# Changing an antibody Fv against an Hpt domain-containing protein

The target is an Hpt domain-containing protein from Pseudarthrobacter: MIDGVNPQVIQDLGRELNSPHAALRFLTDFLAMLPQRFTRIQSAVAAQDSEDAMDAVLSLKITAAMTGASETEAGCLALQASIKNEDFAVAQIQTRQLGDIVARLNQAAQPFSRAQGSFGPCAERR

The starting Fv, with heavy and light chains each numbered sequentially: VH: EVQLVESGGGLVQPGGSLRLSCAASGFTISKYDMHWVRQAPGKGLEWVGAIKPEEGRTNYADSVKGRFTISADTSKNTAYLQMNSLRAEDTAVYYCARGFDLLIFDFLNYWGQGTLVTVSS VL: DIQMTQSPSSLSASVGDRVTITCRASQVRIKALAWYQQKPGKAPKLLIYAASNLRSGVPSRFSGSGSGTDFTLTISSLQPEDFATYYCQQPIGYVLTFGQGTKVEIK

Predicted complex (target, then binder):
Amino acid sequence: MIDGVNPQVIQDLGRELNSPHAALRFLTDFLAMLPQRFTRIQSAVAAQDSEDAMDAVLSLKITAAMTGASETEAGCLALQASIKNEDFAVAQIQTRQLGDIVARLNQAAQPFSRAQGSFGPCAERR
Amino acid sequence: EVQLVESGGGLVQPGGSLRLSCAASGFTISKYDMHWVRQAPGKGLEWVGAIKPEEGRTNYADSVKGRFTISADTSKNTAYLQMNSLRAEDTAVYYCARGFDLLIFDFLNYWGQGTLVTVSS
Amino acid sequence: DIQMTQSPSSLSASVGDRVTITCRASQVRIKALAWYQQKPGKAPKLLIYAASNLRSGVPSRFSGSGSGTDFTLTISSLQPEDFATYYCQQPIGYVLTFGQGTKVEIK
């Protein structure tokens, strides 16, 4: 159980894919990409590049929704609204708030990520 | 300016092989997911597969698994689709497309103009 | 197995009409739907990503909405250049899946 991830969402995804293994693989990949995705958001907002900022924020928002990372998704939703309105002063504040959310999630995921890091070549389960 | 140019299409007999190339410019393919999508004459779009060139990780549609191989040469900024054991139903225009910098979860933001592969005896 | 079913498969409309195309996913919780436009002999173009977000340069008469299993693409006032085939696409799991397409014709 990872604090900040709703396990029911991952279970539902596993049923949708007819593969619990594929759903766990997706969760593992989401957690591994968190730092990179946040850095892209931070850079795009700092540059006030609306198109790049929107692409970056939606990448994190959508994958957070699909993994049950509800707090991360909500932070992205708020930031999405500010970027859409080109309110980059507010967007910079919201990016810092999202950074705290992502840091907590990354920290809570360390035991899970460590266990998954020794995972061998992908064995597909359907 | 982002551009994708497919090449290598043509006429080939059933059971034959063909290699398609997708030359990319305006970005570095190692930083993005590269996709192949095909469209049979008069039909809809069908995703073929994708590669994440930095990791070499590939995924394929069930219709082509075991017959098609996607690869990339980052030094040439080019992705490839190796098609073996071709069948008549593989006849299509083949597009390459660039996704966002995401896992296998993507929207296809840039497309090439496509190259026609005809599999006919 | 996620399937995408578009409705209608084709439609005829006049310039100025409001056109609505629907896409239904076989399973719930798809929030990442995209819409593409393809004109004859041309590559598809991404219009809308993540259900409701317009790509830069896409005219404002295009809009997307929906959630759960049902998504819509709306053209508020059809223009001559909008005659094309439209595809929905969802990127769930490790595969991309396209709808079968909707052809929009004049008249």

Every structure and outcome here reflects a computational prediction of the interface rather than an experiment.

## Heavy M34I

The flag on heavy M34I is a possible no-op for predicted affinity. Neither methionine nor isoleucine at this CDR-H1 position makes lasting contact with the target. The starting design remains the template, the best design so far, on which the next mutant is built.

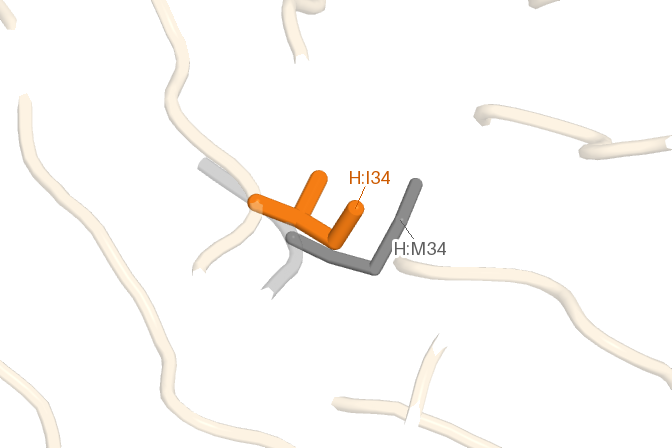
Heavy M34I, with the old side chain gray and the new one orange; target residues, blue in these close-ups, are too distant to appear. These views use one predicted model apiece and draw its polar contacts as dashes; the discussion ignores those that don't recur across predictions.

## Heavy K52Y + L102G

Heavy K52Y + L102G probably leaves the Fv binding more tightly in the prediction. In CDR-H2, Tyr52 brushes target Met33 and Gln36, where lysine had no stable contact. In CDR-H3, Gly102 gives up leucine's contact with target Ser59, while neighboring heavy Asp101 gains a hydrogen bond to that serine and a salt bridge to target Arg37. Removing the leucine may make room for these polar bonds, though the changes are not tested separately. This mutant becomes the template.

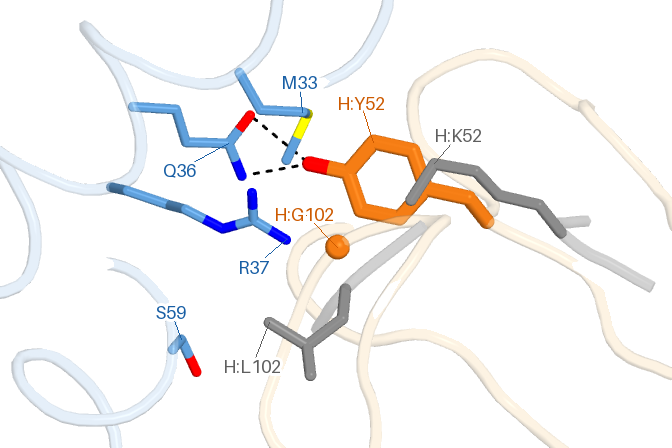
Heavy K52Y + L102G near target Met33, Gln36, Arg37 and Ser59.

## Light A32Y + I92D

Judged against the template, light A32Y + I92D confers diminished predicted binding. Ala32 in CDR-L1 rests against target Ile62, whereas the larger tyrosine meets Met66. In CDR-L3, Ile92 covers that methionine, but aspartate loses touch with the target. The pose moves, and heavy Arg57 loses its salt bridge to target Asp29. Added bulk or charge may suit this nonpolar patch poorly. The template stays.

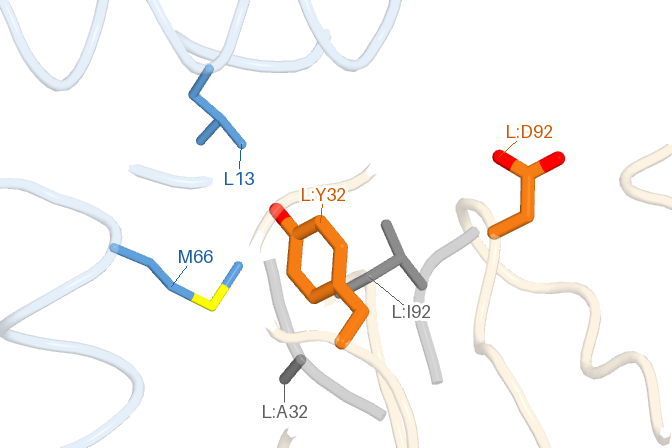
Light A32Y + I92D near target Leu13 and Met66, with the old binder overlaid on the new pose.

## Heavy F100N + I104G, light R29I

Heavy F100N + I104G with light R29I is flagged as a possible loss of predicted affinity. Asn100 keeps the backbone hydrogen bond to target Arg40 and adds a bond to Ser59, but loses the ring's contact with Asp55. Gly104 vacates isoleucine's place against target Phe26, Asp29, Phe30 and Thr63. Light Ile29 cannot keep arginine's salt bridge to target Glu16. The pose shifts, and any of these losses could matter. None of the changes is kept.

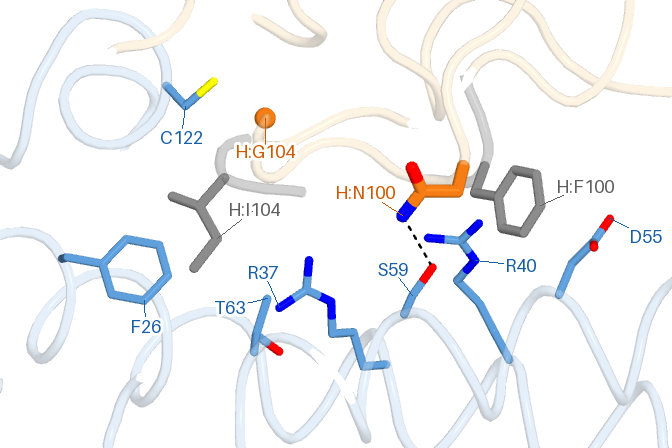
Heavy F100N + I104G with target Phe26, Arg37, Arg40, Asp55, Ser59, Thr63 and Cys122.

## Heavy K31D + E55L + F107R, light G93L

Heavy K31D + E55L + F107R with light G93L probably tightens modelled binding. Heavy Lys31 only grazes target Gln36, while Asp31 makes a backbone hydrogen bond to Arg40. Heavy Arg107 trades phenylalanine's contact with target Ile62 for a salt bridge to Asp55.

Both leucines reach the target from previously idle positions: heavy Leu55 meets Asp29 and Met33, and light Leu93 meets Leu17 and Phe26. Matching charges and covering greasy surface plausibly both help, but no single change can take the credit. This is the new template.

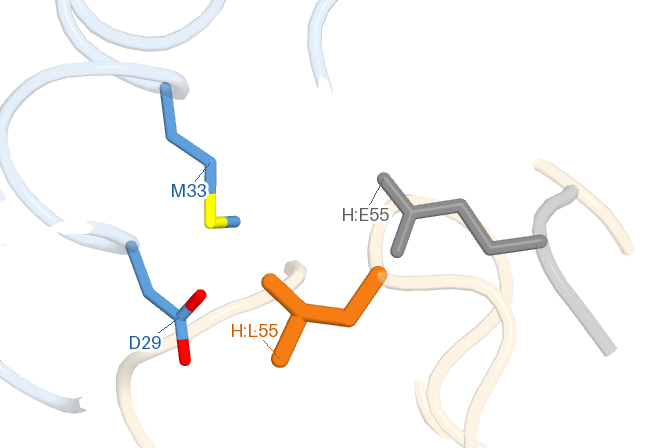
Heavy E55L beside target Asp29 and Met33, with the old binder overlaid on the new pose.

## Heavy I104L, light A50G + L93F

Relative to the template, heavy I104L with light A50G + L93F weakens predicted binding. Heavy Leu104 keeps target Thr63 but lets go of Met66. In CDR-L2, Gly50 lacks the methyl group that touched target Leu58. Light Phe93 holds target Phe26 but loses Leu17. Each change sheds nonpolar contact, a likely reason for the decline, and the template stands.

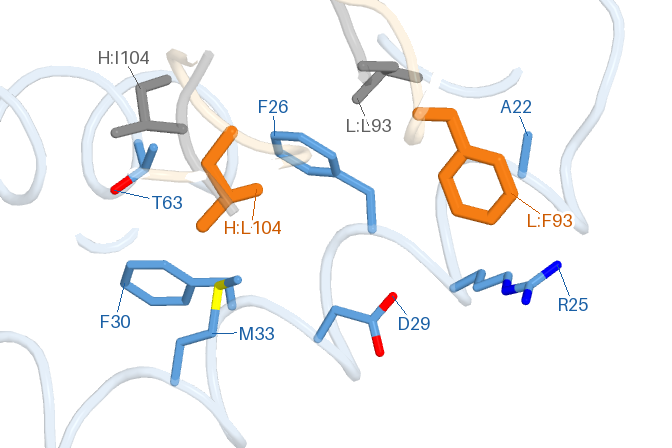
Heavy I104L and light L93F, with target residues including Phe26, Phe30 and Thr63.

## Heavy M34I + L103P, light V95P

The flag on heavy M34I + L103P with light V95P is a possible gain in predicted affinity. Heavy 34 and light 95 have no persistent target contact before or after. Heavy Leu103 touches target Asp29, Phe30, Met33 and Thr63, and proline retains only Asp29, but neighboring Ile104 picks up Asp29 and Phe30.

The contacts alone hardly explain the gain. Since M34I made no clear difference by itself, the prolines may be helping by restricting loop shape. All three changes enter the template.

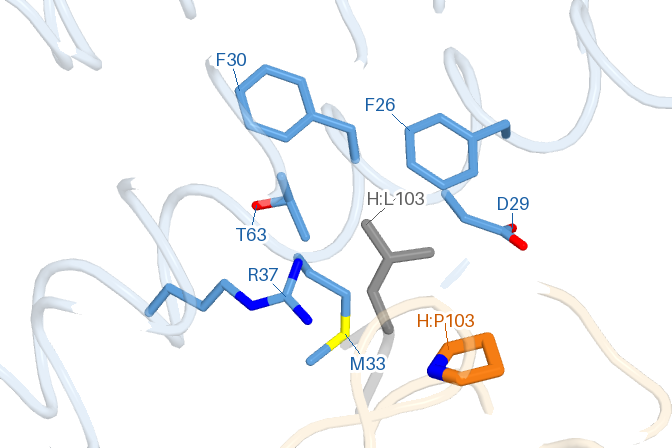
Heavy L103P with target Phe26, Asp29, Phe30, Met33, Arg37 and Thr63.

## Heavy P103K + I104V, light N53K + R55W

Heavy P103K + I104V with light N53K + R55W probably leaves the Fv binding far less tightly in the model. Heavy Lys103 gains a salt bridge to target Asp29, but the shorter Val104 keeps only Thr63, losing Phe26, Asp29 and Phe30. Light Lys53 loosens asparagine's contact with target Leu58, and light Trp55 drops arginine's faint touch on Glu51.

The pose moves, and CDR-H3 loses backbone hydrogen bonds to target Arg37 and Arg40. The new charge pair apparently cannot compensate, and the template stays.

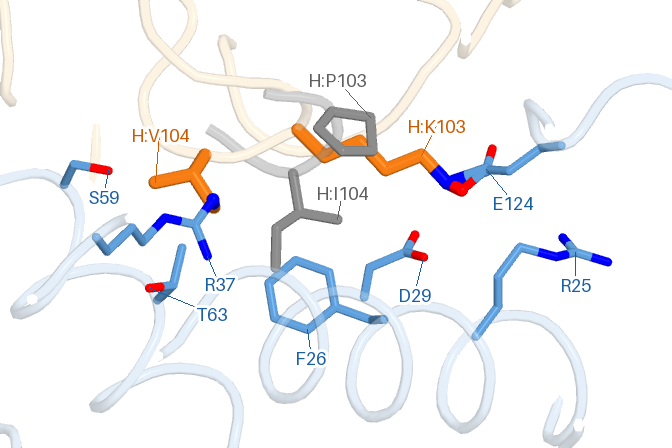
Heavy P103K + I104V, with target residues including Phe26, Asp29 and Thr63.

## Heavy L55E + G102L + R107F, light L93G

Judged against the template, heavy L55E + G102L + R107F with light L93G sharply diminishes predicted binding. These changes restore starting residues, removing heavy Arg107's hydrogen bonds to target Asp55 and Ser59 and light Leu93's contact with Leu17 and Phe26. In the template, heavy Gly102 just skims target Met33 and heavy Leu55 has no regular partner. The mutant cannot be placed reliably on the target, so its own contacts are unknown. It is set aside.

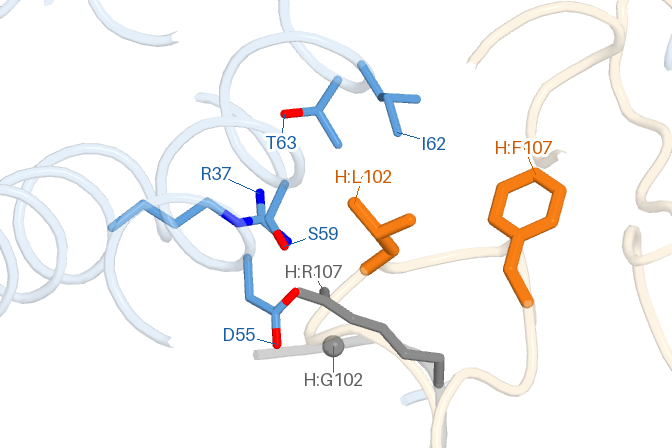
Heavy G102L + R107F with target Arg37, Asp55, Ser59, Ile62 and Thr63.

## Heavy D31W + L55S, light V28R

Heavy D31W + L55S with light V28R is flagged as a possible large loss of predicted affinity. The backbone hydrogen bond from heavy 31 moves from target Arg40 to Gln36, and heavy 55 stays out of contact. Light Val28 lies against target Glu16 and Leu17, while arginine keeps only Glu16. Light Lys31 also leaves target Ala65. These modest differences do not fully explain so large a drop. The template is unchanged.

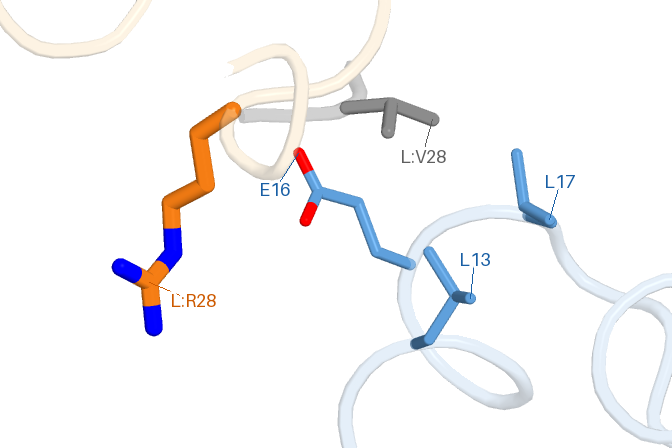
Light V28R beside target Leu13, Glu16 and Leu17.

## Light V28L + L93F

Light V28L + L93F probably makes modelled binding much weaker. Leu28 keeps valine's partners, target Glu16 and Leu17. Phe93 keeps target Leu17 and Phe26 and adds Met66, while heavy Phe105 exchanges target Thr63 for Leu58. The contacts offer no clear explanation, although two larger side chains near Leu17 might crowd each other. Neither change is kept.

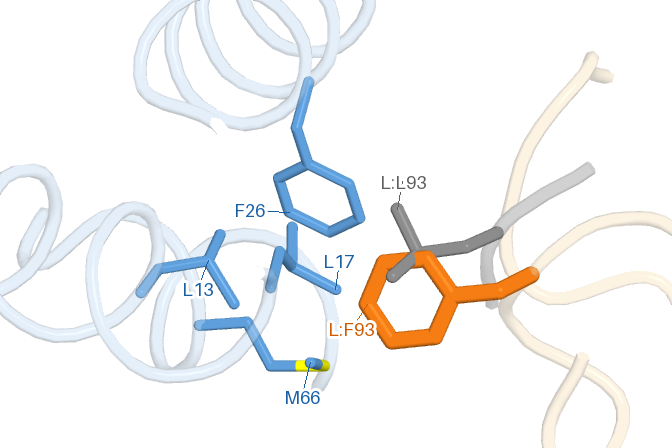
Light L93F among target Leu13, Leu17, Phe26 and Met66.

## Heavy I104P

Compared with the template, heavy I104P confers improved predicted binding, and here the credit belongs to a single change. Proline keeps target Phe26 and Thr63 but exchanges Asp29 and Phe30 for Ile62 and Met66.

As the pose shifts, heavy Pro103 gains a backbone hydrogen bond to target Arg37 and heavy Glu54 bonds to Gln36, while the backbone bonds from heavy Phe100 and Asp101 disappear. Consecutive prolines may hold CDR-H3 in a shape that seats the new ring on nonpolar surface. This mutant becomes the template.

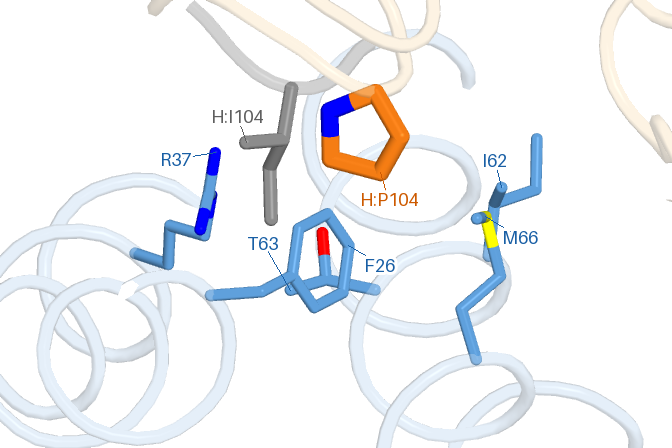
Heavy I104P with target Phe26, Arg37, Ile62, Thr63 and Met66, with the old binder overlaid on the new pose.

## Heavy F100L + P104T + F105Y, light Y49W

The flag on heavy F100L + P104T + F105Y with light Y49W is a possible loss of predicted affinity. Heavy Phe100 spans target Arg40, Asp55, Ala56 and Ser59, but leucine reaches only Asp55. Thr104 hydrogen-bonds to target Arg37 yet leaves Ile62, Thr63 and Met66. Tyr105 slides off target Asp55 and Leu58 toward Thr63.

In the light framework, Trp49 adds target Met54 and Asp55 to tyrosine's Leu58 contact. The pose shifts, and the poorer CDR-H3 fit seems to outweigh these additions. The template holds.

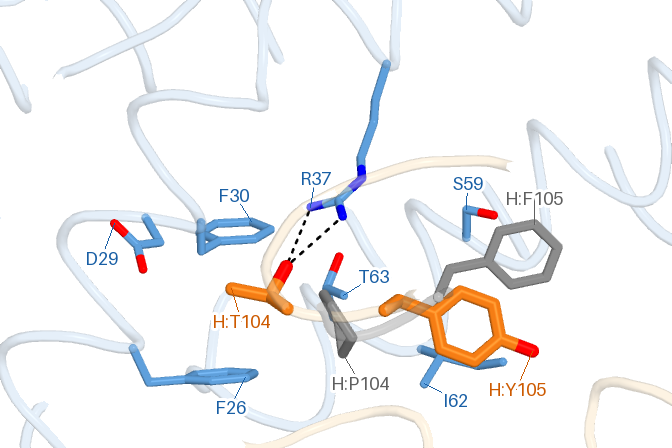
Heavy P104T + F105Y near target residues including Phe26, Arg37 and Ile62, with the old binder overlaid on the new pose.

## Heavy L55T + F105V

Heavy L55T + F105V probably leaves predicted binding far weaker. Thr55 loses leucine's slight contact with target Met33 and Gln36, and adjacent heavy Glu54 loses its bond to Gln36. Val105 keeps target Ser59 and Ile62 but falls short of Asp55 and Leu58. The missing ring is a plausible cause, though it is not isolated. The template stays.

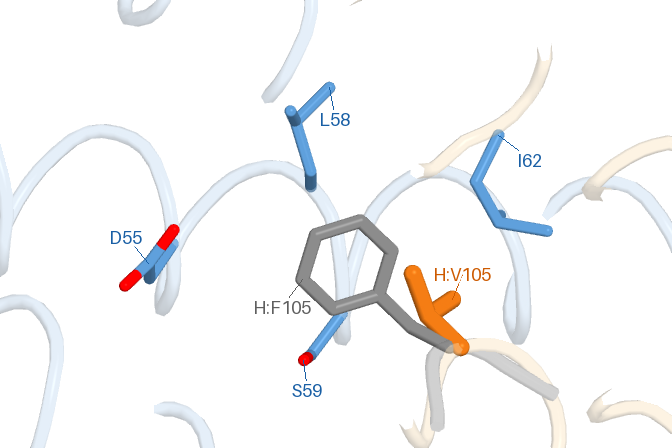
Heavy F105V against target Asp55, Leu58, Ser59 and Ile62.

## What this target wants

The best design is the heavy I104P mutant, predicted to bind far better than the start. It carries heavy K31D + M34I + K52Y + E55L + L102G + L103P + I104P + F107R and light L93 and P95, introduced by G93L + V95P.

Its sequence: VH: EVQLVESGGGLVQPGGSLRLSCAASGFTISDYDIHWVRQAPGKGLEWVGAIYPELGRTNYADSVKGRFTISADTSKNTAYLQMNSLRAEDTAVYYCARGFDGPPFDRLNYWGQGTLVTVSS VL: DIQMTQSPSSLSASVGDRVTITCRASQVRIKALAWYQQKPGKAPKLLIYAASNLRSGVPSRFSGSGSGTDFTLTISSLQPEDFATYYCQQPILYPLTFGQGTKVEIK

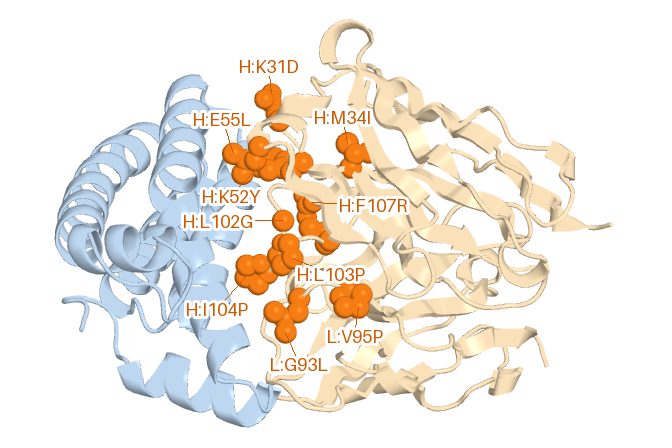
The final complex, with the target pale blue, the binder pale orange and changed side chains as orange spheres.

The predictions favor a CDR-H3 that fits closely against the target's helices: glycine at heavy 102, prolines at 103 and 104, and phenylalanines at 100 and 105. Pro104, the only gain tested alone, covers target Phe26, Ile62, Thr63 and Met66.

Around that core they favor complementary charges, pairing heavy Asp101 with target Arg37, heavy Arg107 with Asp55 and light Arg29 with Glu16. Heavy Tyr52 and Glu54 hydrogen-bond to target Gln36, and heavy Asp31 to Arg40. On the light chain, modest nonpolar residues (Val28, Ala32, Ile92 and Leu93) suit the patch around target Leu17, Phe26, Ile62 and Met66, while Tyr49 covers Leu58.

The predictions disfavor adding bulk or charge at those small light-chain positions, shrinking the CDR-H3 phenylalanines, and trading nonpolar fit for an extra polar bond, although each of these is seen only alongside other changes.